# Designing a minibinder against an S24 family peptidase

The site on this S24 family peptidase, from a Gammaproteobacteria bacterium, poses a mixed chemical problem. Its strands offer backbone groups that need hydrogen-bond partners and nonpolar side chains that need cover, while the neighboring loops carry both positive and negative charges. A binder has to match all of these at once.

Target sequence: MDGCANNEPYALQVTDSSMEPEFPKGCVIISEPNGVLENGCYVIGSDGGELVFRQLLIDDRGWRLHALQGDHADIPIDGPEAIRGRVVQRAGKSRKDRKAYL

Starting design, a 75-residue minibinder: QEEVEIIERDGMIFAIPKKLGGLIQPAFAYRNPTEEQVERNARTQLEVYRGNPRAQRLVRRIARRLIRYLRRLAQ

Computed backbone of the complex, before any changes:
Amino acid sequence: MDGCANNEPYALQVTDSSMEPEFPKGCVIISEPNGVLENGCYVIGSDGGELVFRQLLIDDRGWRLHALQGDHADIPIDGPEAIRGRVVQRAGKSRKDRKAYL
Amino acid sequence: QEEVEIIERDGMIFAIPKKLGGLIQPAFAYRNPTEEQVERNARTQLEVYRGNPRAQRLVRRIARRLIRYLRRLAQ
């Protein structure tokens, strides 16, 4: 019953170009720690103890973390244990740069 | 050092490091935050960055800066 205290959405800032053009370098994103995971959603994952921001791909070959920029290899993962949250919002400084990801 | 930028625009308050690091990094972004919400969010982010004391120090620095800003607005 106590997982709700750790369910607070949290913001992060994107620091590289790996998720451009959809997530420009420097933009702020909002992650939900217990957000529902599905193929094509955007997530904060852990790769070797480092946090990464990627698109989650799930199909009959398994789960993998995919950068929108093609110069990054997909990172295979074993399942949801590697995910720290689902990105549900791009929180741009100006309203026109804000977008929900449902 | 890592200075914190506070930006208030279009109904949101952002607290972010002024300098971009090498990996995704801590930030705060709210509509009308309270100190309690900032403290709760900071605790969540400290868990997210478990094992990364550099990122955890940054979380604490940004949270303290934002709380100070909110206290000034209340005066």

The binder meets the site with a pair of strands, a long loop and a helix. Nothing here has been tested at the bench: the structures and all effects on binding are model predictions. Each candidate is built from the running best, initially the starting design, and its substitutions are carried forward only if it takes over that role.

## 1. Position 41

The candidate has methionine in place of Asn41, a helix residue that hydrogen-bonds to the backbone of target Pro9 and rests against target Tyr10. Predicted affinity is essentially unchanged. Methionine loses the hydrogen bond but keeps the tyrosine contact, so that bond appears dispensable.

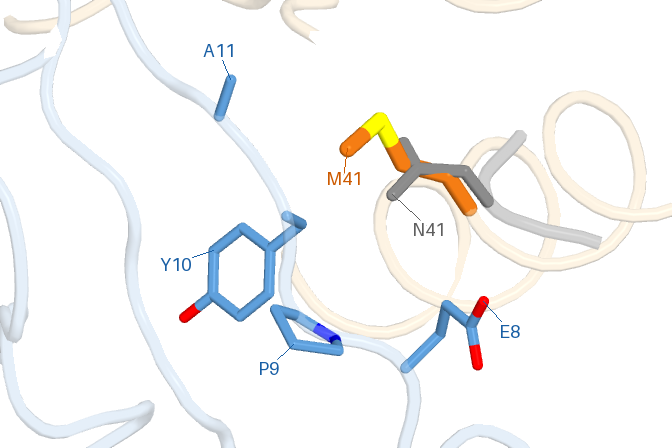
Methionine in place of Asn41 near target Pro9 and Tyr10, with the old side chain gray, the new one orange and target residues blue. Throughout, dashed lines are the polar contacts of just the one model drawn; some don't hold up in repeat predictions, and the text doesn't count them.

## 2. Positions 14, 20 and 23

Tyrosine goes in place of Phe14, and phenylalanine in place of both Leu20 and Leu23. Phe14 lies on target Val28, Ala91 and Lys93, and Leu20 on target Gln13, Lys25 and Gly26. Leu23 touches target Glu50 and bonds through its backbone to target Thr15.

The calculation has no clear preference. Tyr14 trades its packing for a hydrogen bond to the backbone of target Gly92, Phe20 adds target Thr15, and Phe23 keeps only its backbone bond. Gains and losses may cancel.

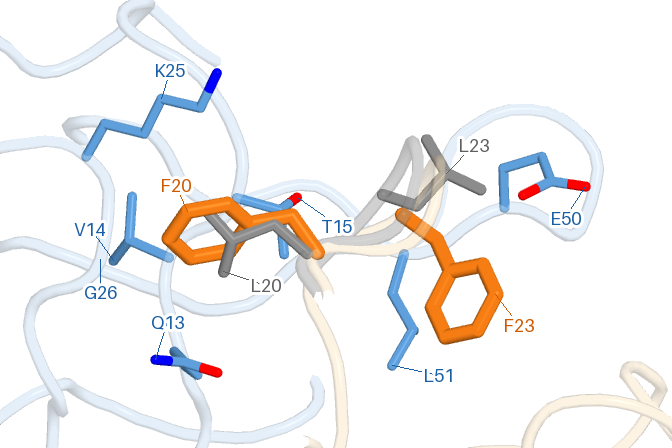
Phenylalanine in place of Leu20 and Leu23, with target Gln13, Thr15, Lys25, Gly26 and Glu50.

## 3. Positions 25, 28 and 47

This candidate carries leucine in place of Gln25, tryptophan in place of Phe28 and glutamine in place of Glu47. Gln25 hydrogen-bonds to target Gln13, both backbone to backbone and through its side chain. Phe28 only grazes target Ala11, and Glu47 target Asn6.

The set is predicted to impair binding. Leu25 keeps the backbone pairing but cannot make the side-chain bond, a plausible cost since the other two positions hardly engage the target.

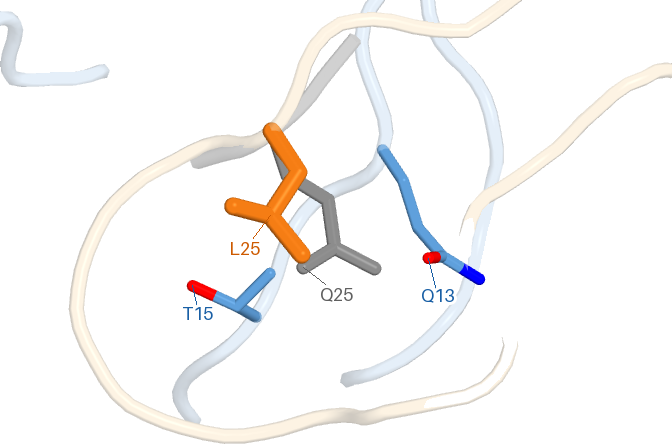
Leucine in place of Gln25, beside target Gln13 and Thr15.

## 4. Positions 9, 24 and 25

Here histidine is in place of Arg9, asparagine in place of Ile24 and methionine in place of Gln25, the partner of target Gln13. Arg9 lies along target Lys93 and hydrogen-bonds to target Ser94 and, by its backbone, Arg98. Ile24 nestles among target Leu12, Ile44, Leu51 and Val52.

Predicted affinity falls sharply. Asn24 bonds to target Glu50 and the Leu51 backbone but abandons the nonpolar cluster. His9 holds only target Lys93, and Met25 lacks the side-chain bond to target Gln13. Any of these losses could contribute.

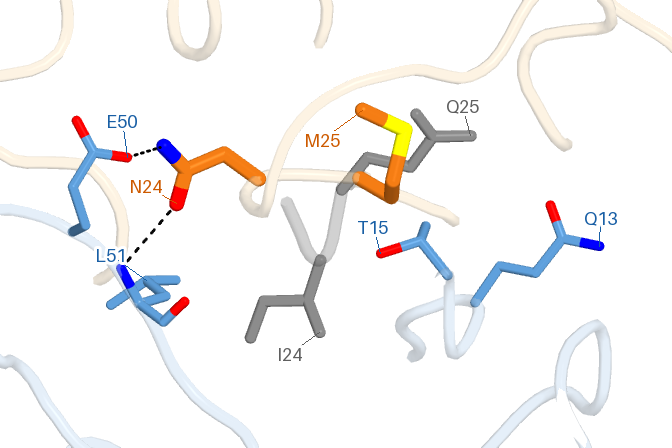
Asparagine in place of Ile24 and methionine in place of Gln25 near target Gln13, Thr15, Glu50 and Leu51, with the old binder laid onto the new pose.

## 5. Positions 9, 14 and 41

Histidine in place of Arg9 is now combined with glutamate in place of Phe14 and glutamine in place of Asn41. The old residues contact the target's Lys93 loop, Val28–Ala91 patch and Pro9–Tyr10 segment, respectively.

The calculation strongly disfavors this candidate. Gln41 preserves the asparagine's contacts, but Glu14 scarcely reaches target Val28, and the binder's bonds to target Ser94, Arg95 and Arg98 disappear. A carboxylate probably suits the nonpolar patch poorly, though His9 may share the blame.

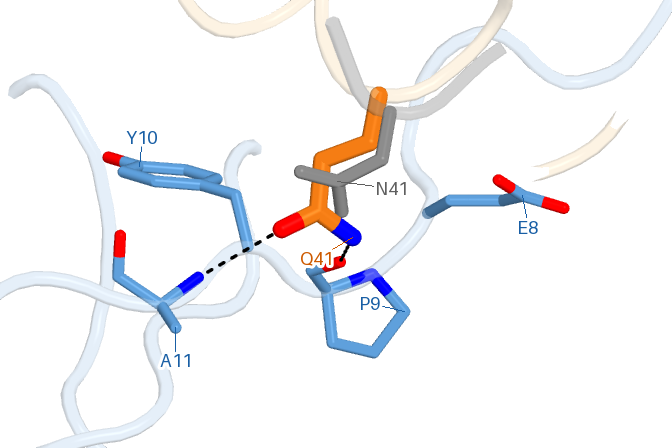
Glutamine in place of Asn41, with target Glu8, Pro9, Tyr10 and Ala11.

## 6. Positions 9, 10 and 24

The substitutions are lysine in place of Arg9, glutamate in place of Asp10 and threonine in place of Ile24. Arg9 and Asp10 grip the target's loop from Lys93 to Arg98, while Ile24 covers the cluster around target Leu12.

Predicted affinity holds steady. Lys9 stays on target Lys93 and Glu10 still bonds to the backbone of target Arg95, although neither keeps its bond to target Arg98. Thr24 packs against target Leu12 and Phe53 and bonds to the Leu51 backbone. Its branched shape may preserve packing that asparagine cannot.

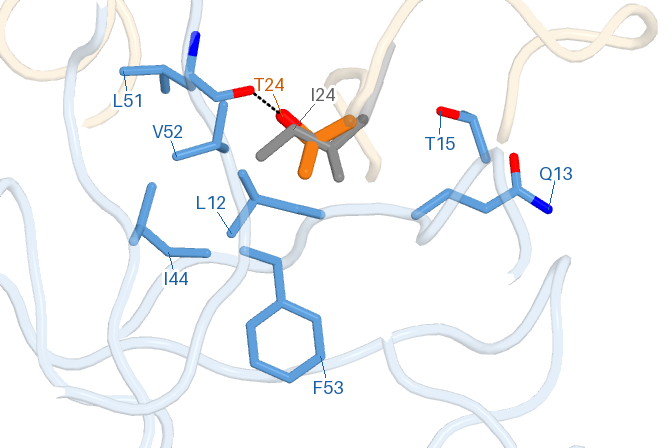
Threonine in place of Ile24, among target Leu12, Leu51 and Phe53.

## 7. Position 47

Arginine is tried in place of Glu47, a helix residue that just brushes target Asn6. This substitution is expected to enhance affinity, and the candidate becomes the running best.

Arg47 now packs against target Asn6, although binder Ala27 loses its backbone pairing with target Ala11. Longer reach may explain the gain, as may a positive charge on the helix that faces target Glu8, but Arg47 forms no salt bridge.

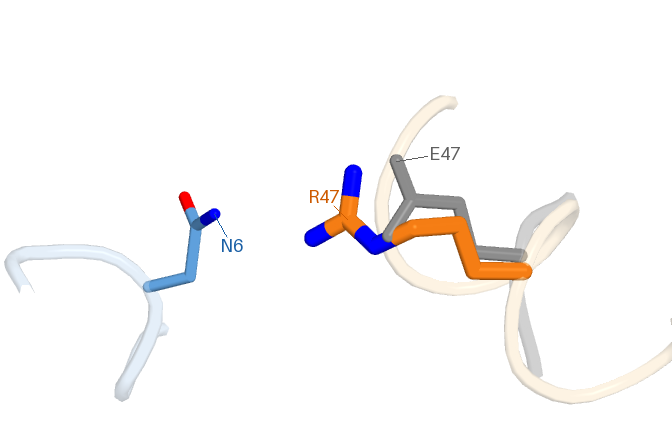
Arginine in place of Glu47, next to target Asn6.

## 8. Positions 16, 23 and 49

The candidate has histidine in place of Ile16, glycine in place of Leu23 and phenylalanine in place of Tyr49. Ile16 touches target Gln13, Leu23 makes a backbone bond to target Thr15, and Tyr49 leans on target Leu51.

Predicted affinity rises, and all three substitutions join Arg47 in the running best. His16 keeps target Gln13 and adds packing and a hydrogen bond to target Lys93. Gly23 retains the backbone bond, and Phe49 covers target Leu12 as well as Leu51. A polar ring between polar partners and a nonpolar ring on leucines both make chemical sense, but their shares cannot be separated.

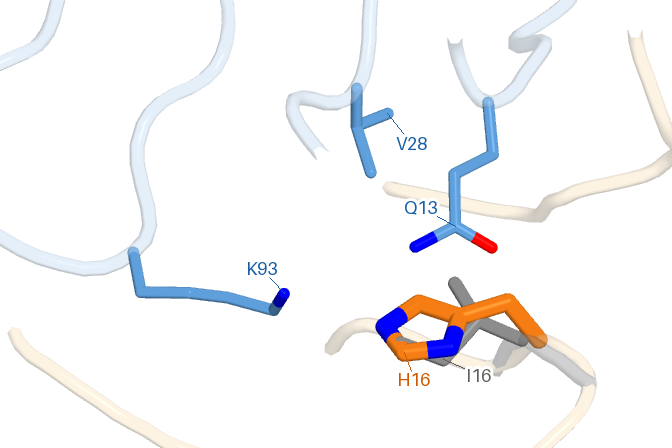
Histidine in place of Ile16, with target Gln13, Val28 and Lys93.

## 9. Positions 27, 29 and 41

Lysine goes in place of both Ala27 and Ala29, and arginine in place of Asn41. Ala27 fits against target Ala11, Leu12 and Val28, Ala29 skims the same nonpolar face, and Asn41 contacts target Pro9 and Tyr10.

Together they are predicted to impair binding severely. Arg41 exchanges its old contacts for a salt bridge to target Glu8, and Lys27 pairs with the backbone of target Ala11. However, the binder loses contacts with target Lys93, Arg95 and Arg98. Long charged side chains on the nonpolar face may be levering it away.

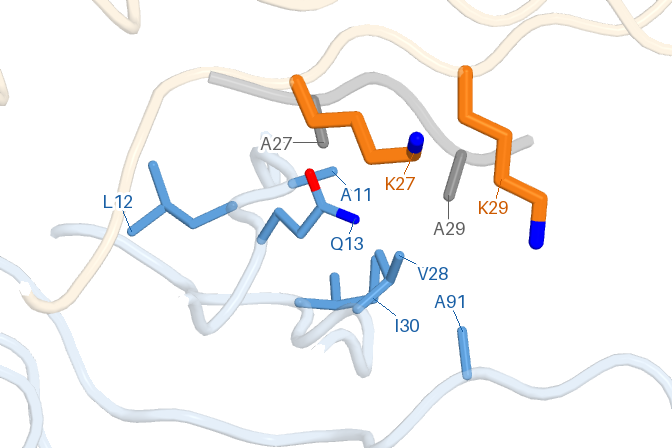
Lysine in place of Ala27 and Ala29, facing target Ala11, Leu12, Val28 and Ala91.

## 10. Position 41

Methionine in place of Asn41 returns in the new background, where the asparagine still contacts target Pro9 and Tyr10. The calculation rates it level with the running best. Met41 packs against both residues, which may offset the missing hydrogen bond.

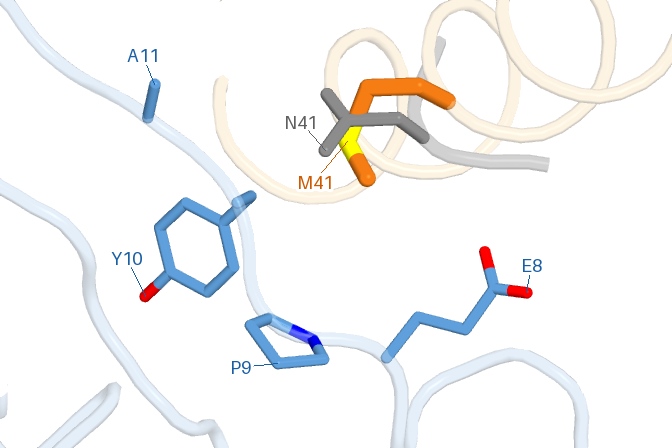
Methionine in place of Asn41, with target Glu8, Pro9, Tyr10 and Ala11.

## 11. Positions 23, 24 and 40

This candidate puts glutamine in place of Gly23, phenylalanine in place of Ile24 and lysine in place of Arg40. Gly23 bonds to target Thr15, Ile24 sits on target Leu12 and Leu51, and Arg40 forms a salt bridge with target Glu8.

The combination is expected to reduce affinity. Gln23 keeps the backbone bond and Phe24 reaches more of the nonpolar cluster, but Lys40 loses the salt bridge, and binder Asn41 and Gln45 slip off target Tyr10. The helix's looser hold may outweigh the added packing.

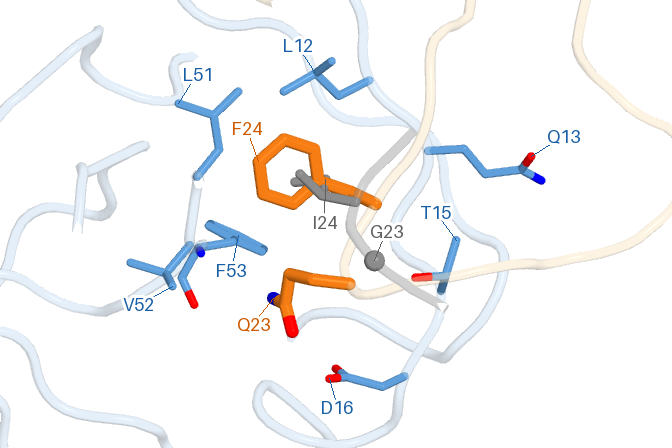
Phenylalanine in place of Ile24 and glutamine in place of Gly23, near target Leu12, Thr15, Leu51 and Phe53.

## 12. Positions 12, 16 and 44

Glutamate is introduced in place of both Met12 and His16, with alanine in place of Thr44. Met12 touches target Arg98, His16 spans target Gln13 and Lys93, and Thr44 rests on target Tyr10.

Predicted affinity falls. Glu12 and Glu16 form salt bridges with target Arg98 and Lys93, respectively, and Ala44 stays on the tyrosine, yet binder Asp10 lets go of target Arg95. Exposed salt bridges often barely repay the cost of shedding water, which may apply here.

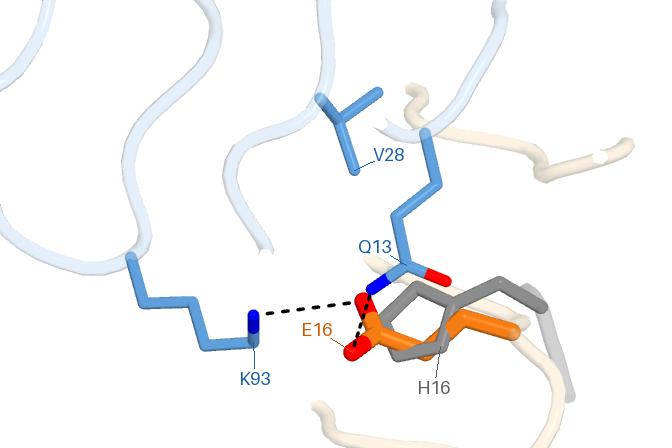
Glutamate in place of His16, with target Gln13, Val28 and Lys93.

## 13. Positions 9, 16 and 48

The candidate carries tryptophan in place of Arg9, lysine in place of His16 and serine in place of Val48. Arg9 and His16 both contact target Lys93, and Val48 covers target Tyr10 and Leu51.

A large drop in affinity is predicted. Trp9 stays on target Lys93 but loses the backbone bond to target Arg98. Lys16 no longer contacts target Lys93, perhaps through charge repulsion. Ser48 hydrogen-bonds to target Tyr10 but leaves Leu51, so several regions weaken together.

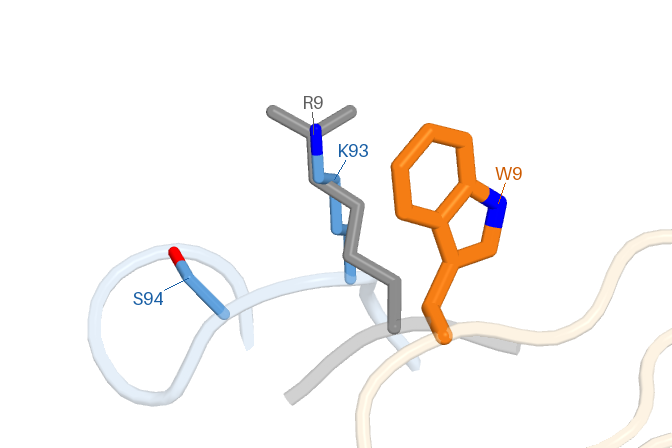
Tryptophan in place of Arg9, beside target Lys93 and Ser94.

## 14. Positions 22, 25 and 27

Alanine goes in place of Gly22, and phenylalanine in place of both Gln25 and Ala27. Gly22 is marginally in contact with target Thr15, Gln25 bonds to target Gln13, and Ala27 lies against target Ala11, Leu12 and Val28.

The candidate is disfavored by the calculation. Ala22 reaches target Asp16, Phe25 loses the side-chain bond to target Gln13, and Phe27 spreads onto that glutamine. The binder shifts and sheds contacts with the target's Lys93 loop, suggesting that the added bulk does not fit the original pose.

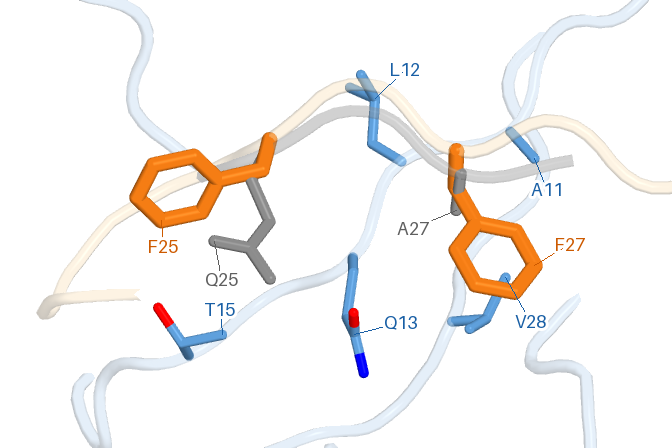
Phenylalanine in place of Ala27 and Gln25, along target Ala11, Leu12, Gln13 and Thr15.

## 15. Position 44

Alanine in place of Thr44, which rests on target Tyr10, is now tried alone. Predicted affinity hardly moves. Ala44 touches target Glu8 and Tyr10, so the hydroxyl seems unnecessary, and the decline in candidate 12 more likely comes from one or both glutamates.

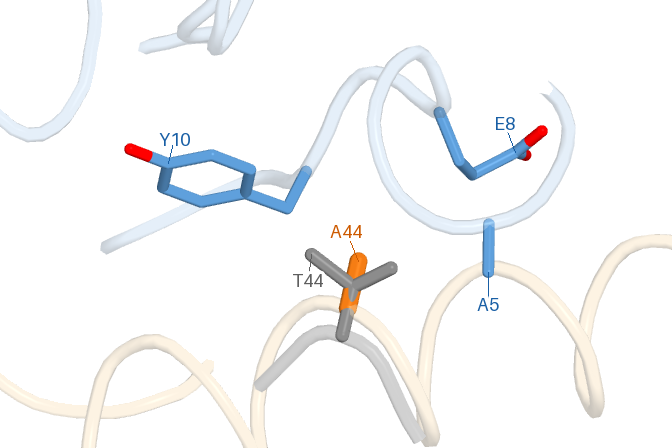
Alanine in place of Thr44, near target Ala5, Glu8 and Tyr10.

## 16. Positions 9, 20 and 37

Aspartate is in place of Arg9, and lysine in place of both Leu20 and Gln37. Arg9 contacts target Lys93 and Arg98, Leu20 covers target Gln13, Thr15, Lys25 and Gly26, and Gln37 is at the fringe of target Glu8.

These substitutions are expected to reduce affinity. Asp9 forms no salt bridge with target Lys93, and Lys37 finds no stable partner. Lys20 leaves target Gln13 and brings a like charge near target Lys25. Binder Asp10 trades its hydrogen bonds to the target's loop for a salt bridge with Arg98, possibly a poor exchange.

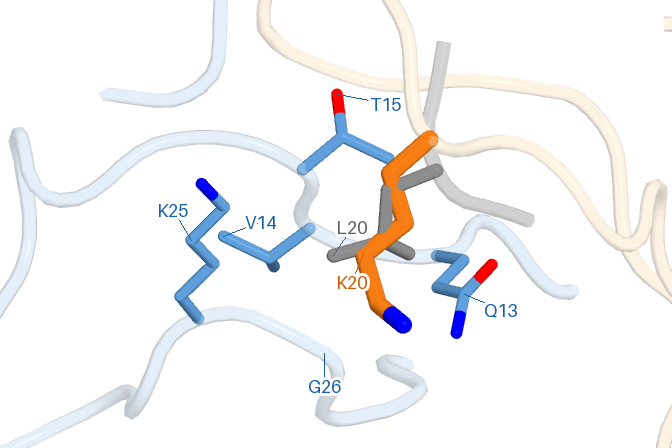
Lysine in place of Leu20, with target Gln13, Thr15, Lys25 and Gly26.

## 17. Position 45

The single substitution is histidine in place of Gln45, which packs against target Tyr10 and bonds to the backbone of target Ala11. No appreciable change in binding is predicted. His45 reproduces both interactions, so either side chain seems able to do the job.

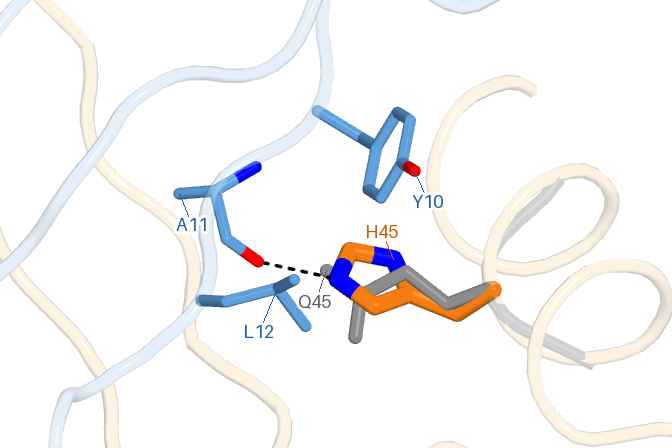
Histidine in place of Gln45, beside target Tyr10, Ala11 and Leu12.

## 18. Positions 10, 14 and 17

This candidate has glutamate in place of Asp10, leucine in place of Phe14 and aspartate in place of Pro17. Asp10 bonds to target Arg95 and Arg98, Phe14 covers target Val28, Ala91, Gly92 and Lys93, and Pro17 grazes target Gln13.

Predicted affinity falls steeply. Glu10 keeps its hydrogen bonds and Asp17 remains peripheral, but Leu14 retains only target Lys93, to which binder His16 no longer bonds. Since Glu10 is tolerated in candidate 6, suspicion falls on the loss of the aromatic ring or of the proline's rigidity.

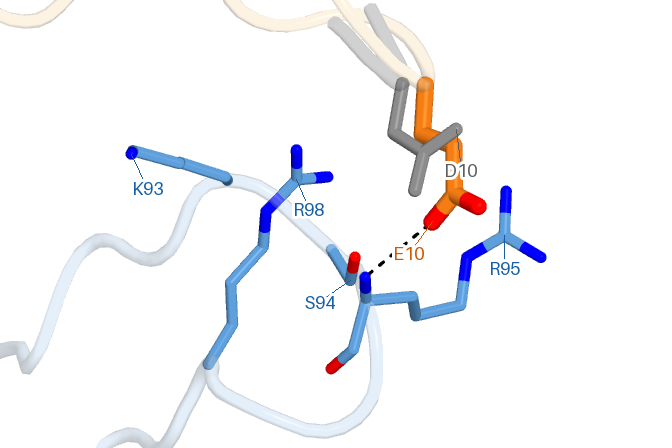
Glutamate in place of Asp10, with target Lys93, Ser94, Arg95 and Arg98.

## 19. Position 32

Aspartate goes in place of Asn32, a loop residue with no lasting target contact. The calculation treats the substitution as neutral. Asp32 also makes no lasting contact, so its charge probably has little to act on.

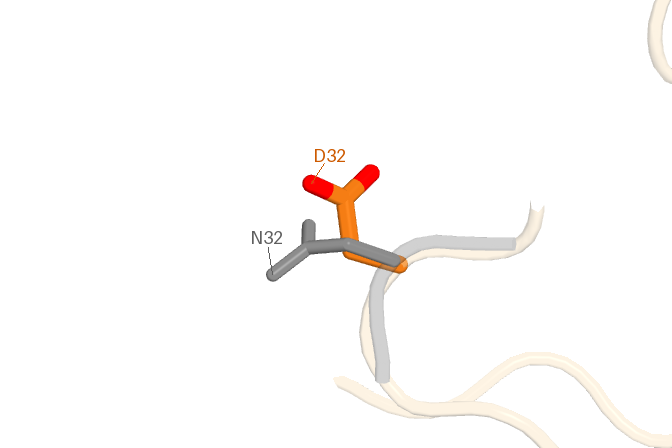
Aspartate in place of Asn32, with no target residue close enough to be drawn.

## What the target wants from a binder

The overall best is candidate 8, with histidine in place of Ile16, glycine in place of Leu23, arginine in place of Glu47 and phenylalanine in place of Tyr49. Its interface is modelled with confidence, and it is predicted to bind better than the starting design.

Final sequence: QEEVEIIERDGMIFAHPKKLGGGIQPAFAYRNPTEEQVERNARTQLRVFRGNPRAQRLVRRIARRLIRYLRRLAQ

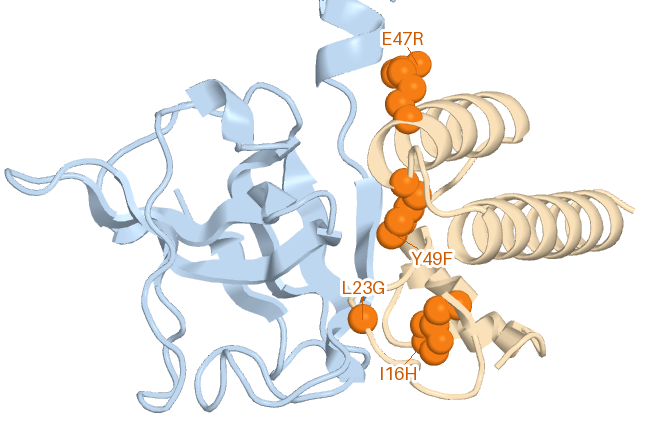
The whole final complex, with the target pale blue, the binder pale orange and the side chains that differ from the start as orange spheres.

On the binder's strands, the predictions favor an aromatic ring at position 14, over target Val28 and Ala91, and histidine at 16, between target Gln13 and Lys93. Along the target's Lys93 loop, they favor a long basic side chain at 9 and an acidic one at 10.

In the binder's long loop, the favored pattern is a nonpolar residue at 20, a compact branched one at 24 for the target's Leu12–Leu51 cluster, glutamine at 25 for target Gln13, and alanine at 27. Position 23 needs only its backbone. On the helix, it is arginine at 40 for target Glu8, arginine at 47 by target Asn6, and nonpolar residues at 48 and 49 over target Leu51. Binder positions 32, 41, 44 and 45 tolerate the single substitutions tried.

The predictions discourage charge on the nonpolar face, bulk at binder position 27, and new salt bridges gained at the expense of existing packing or hydrogen bonds. Most of these preferences are inferred from combined substitutions, and Arg47 is the only predicted gain isolated on its own.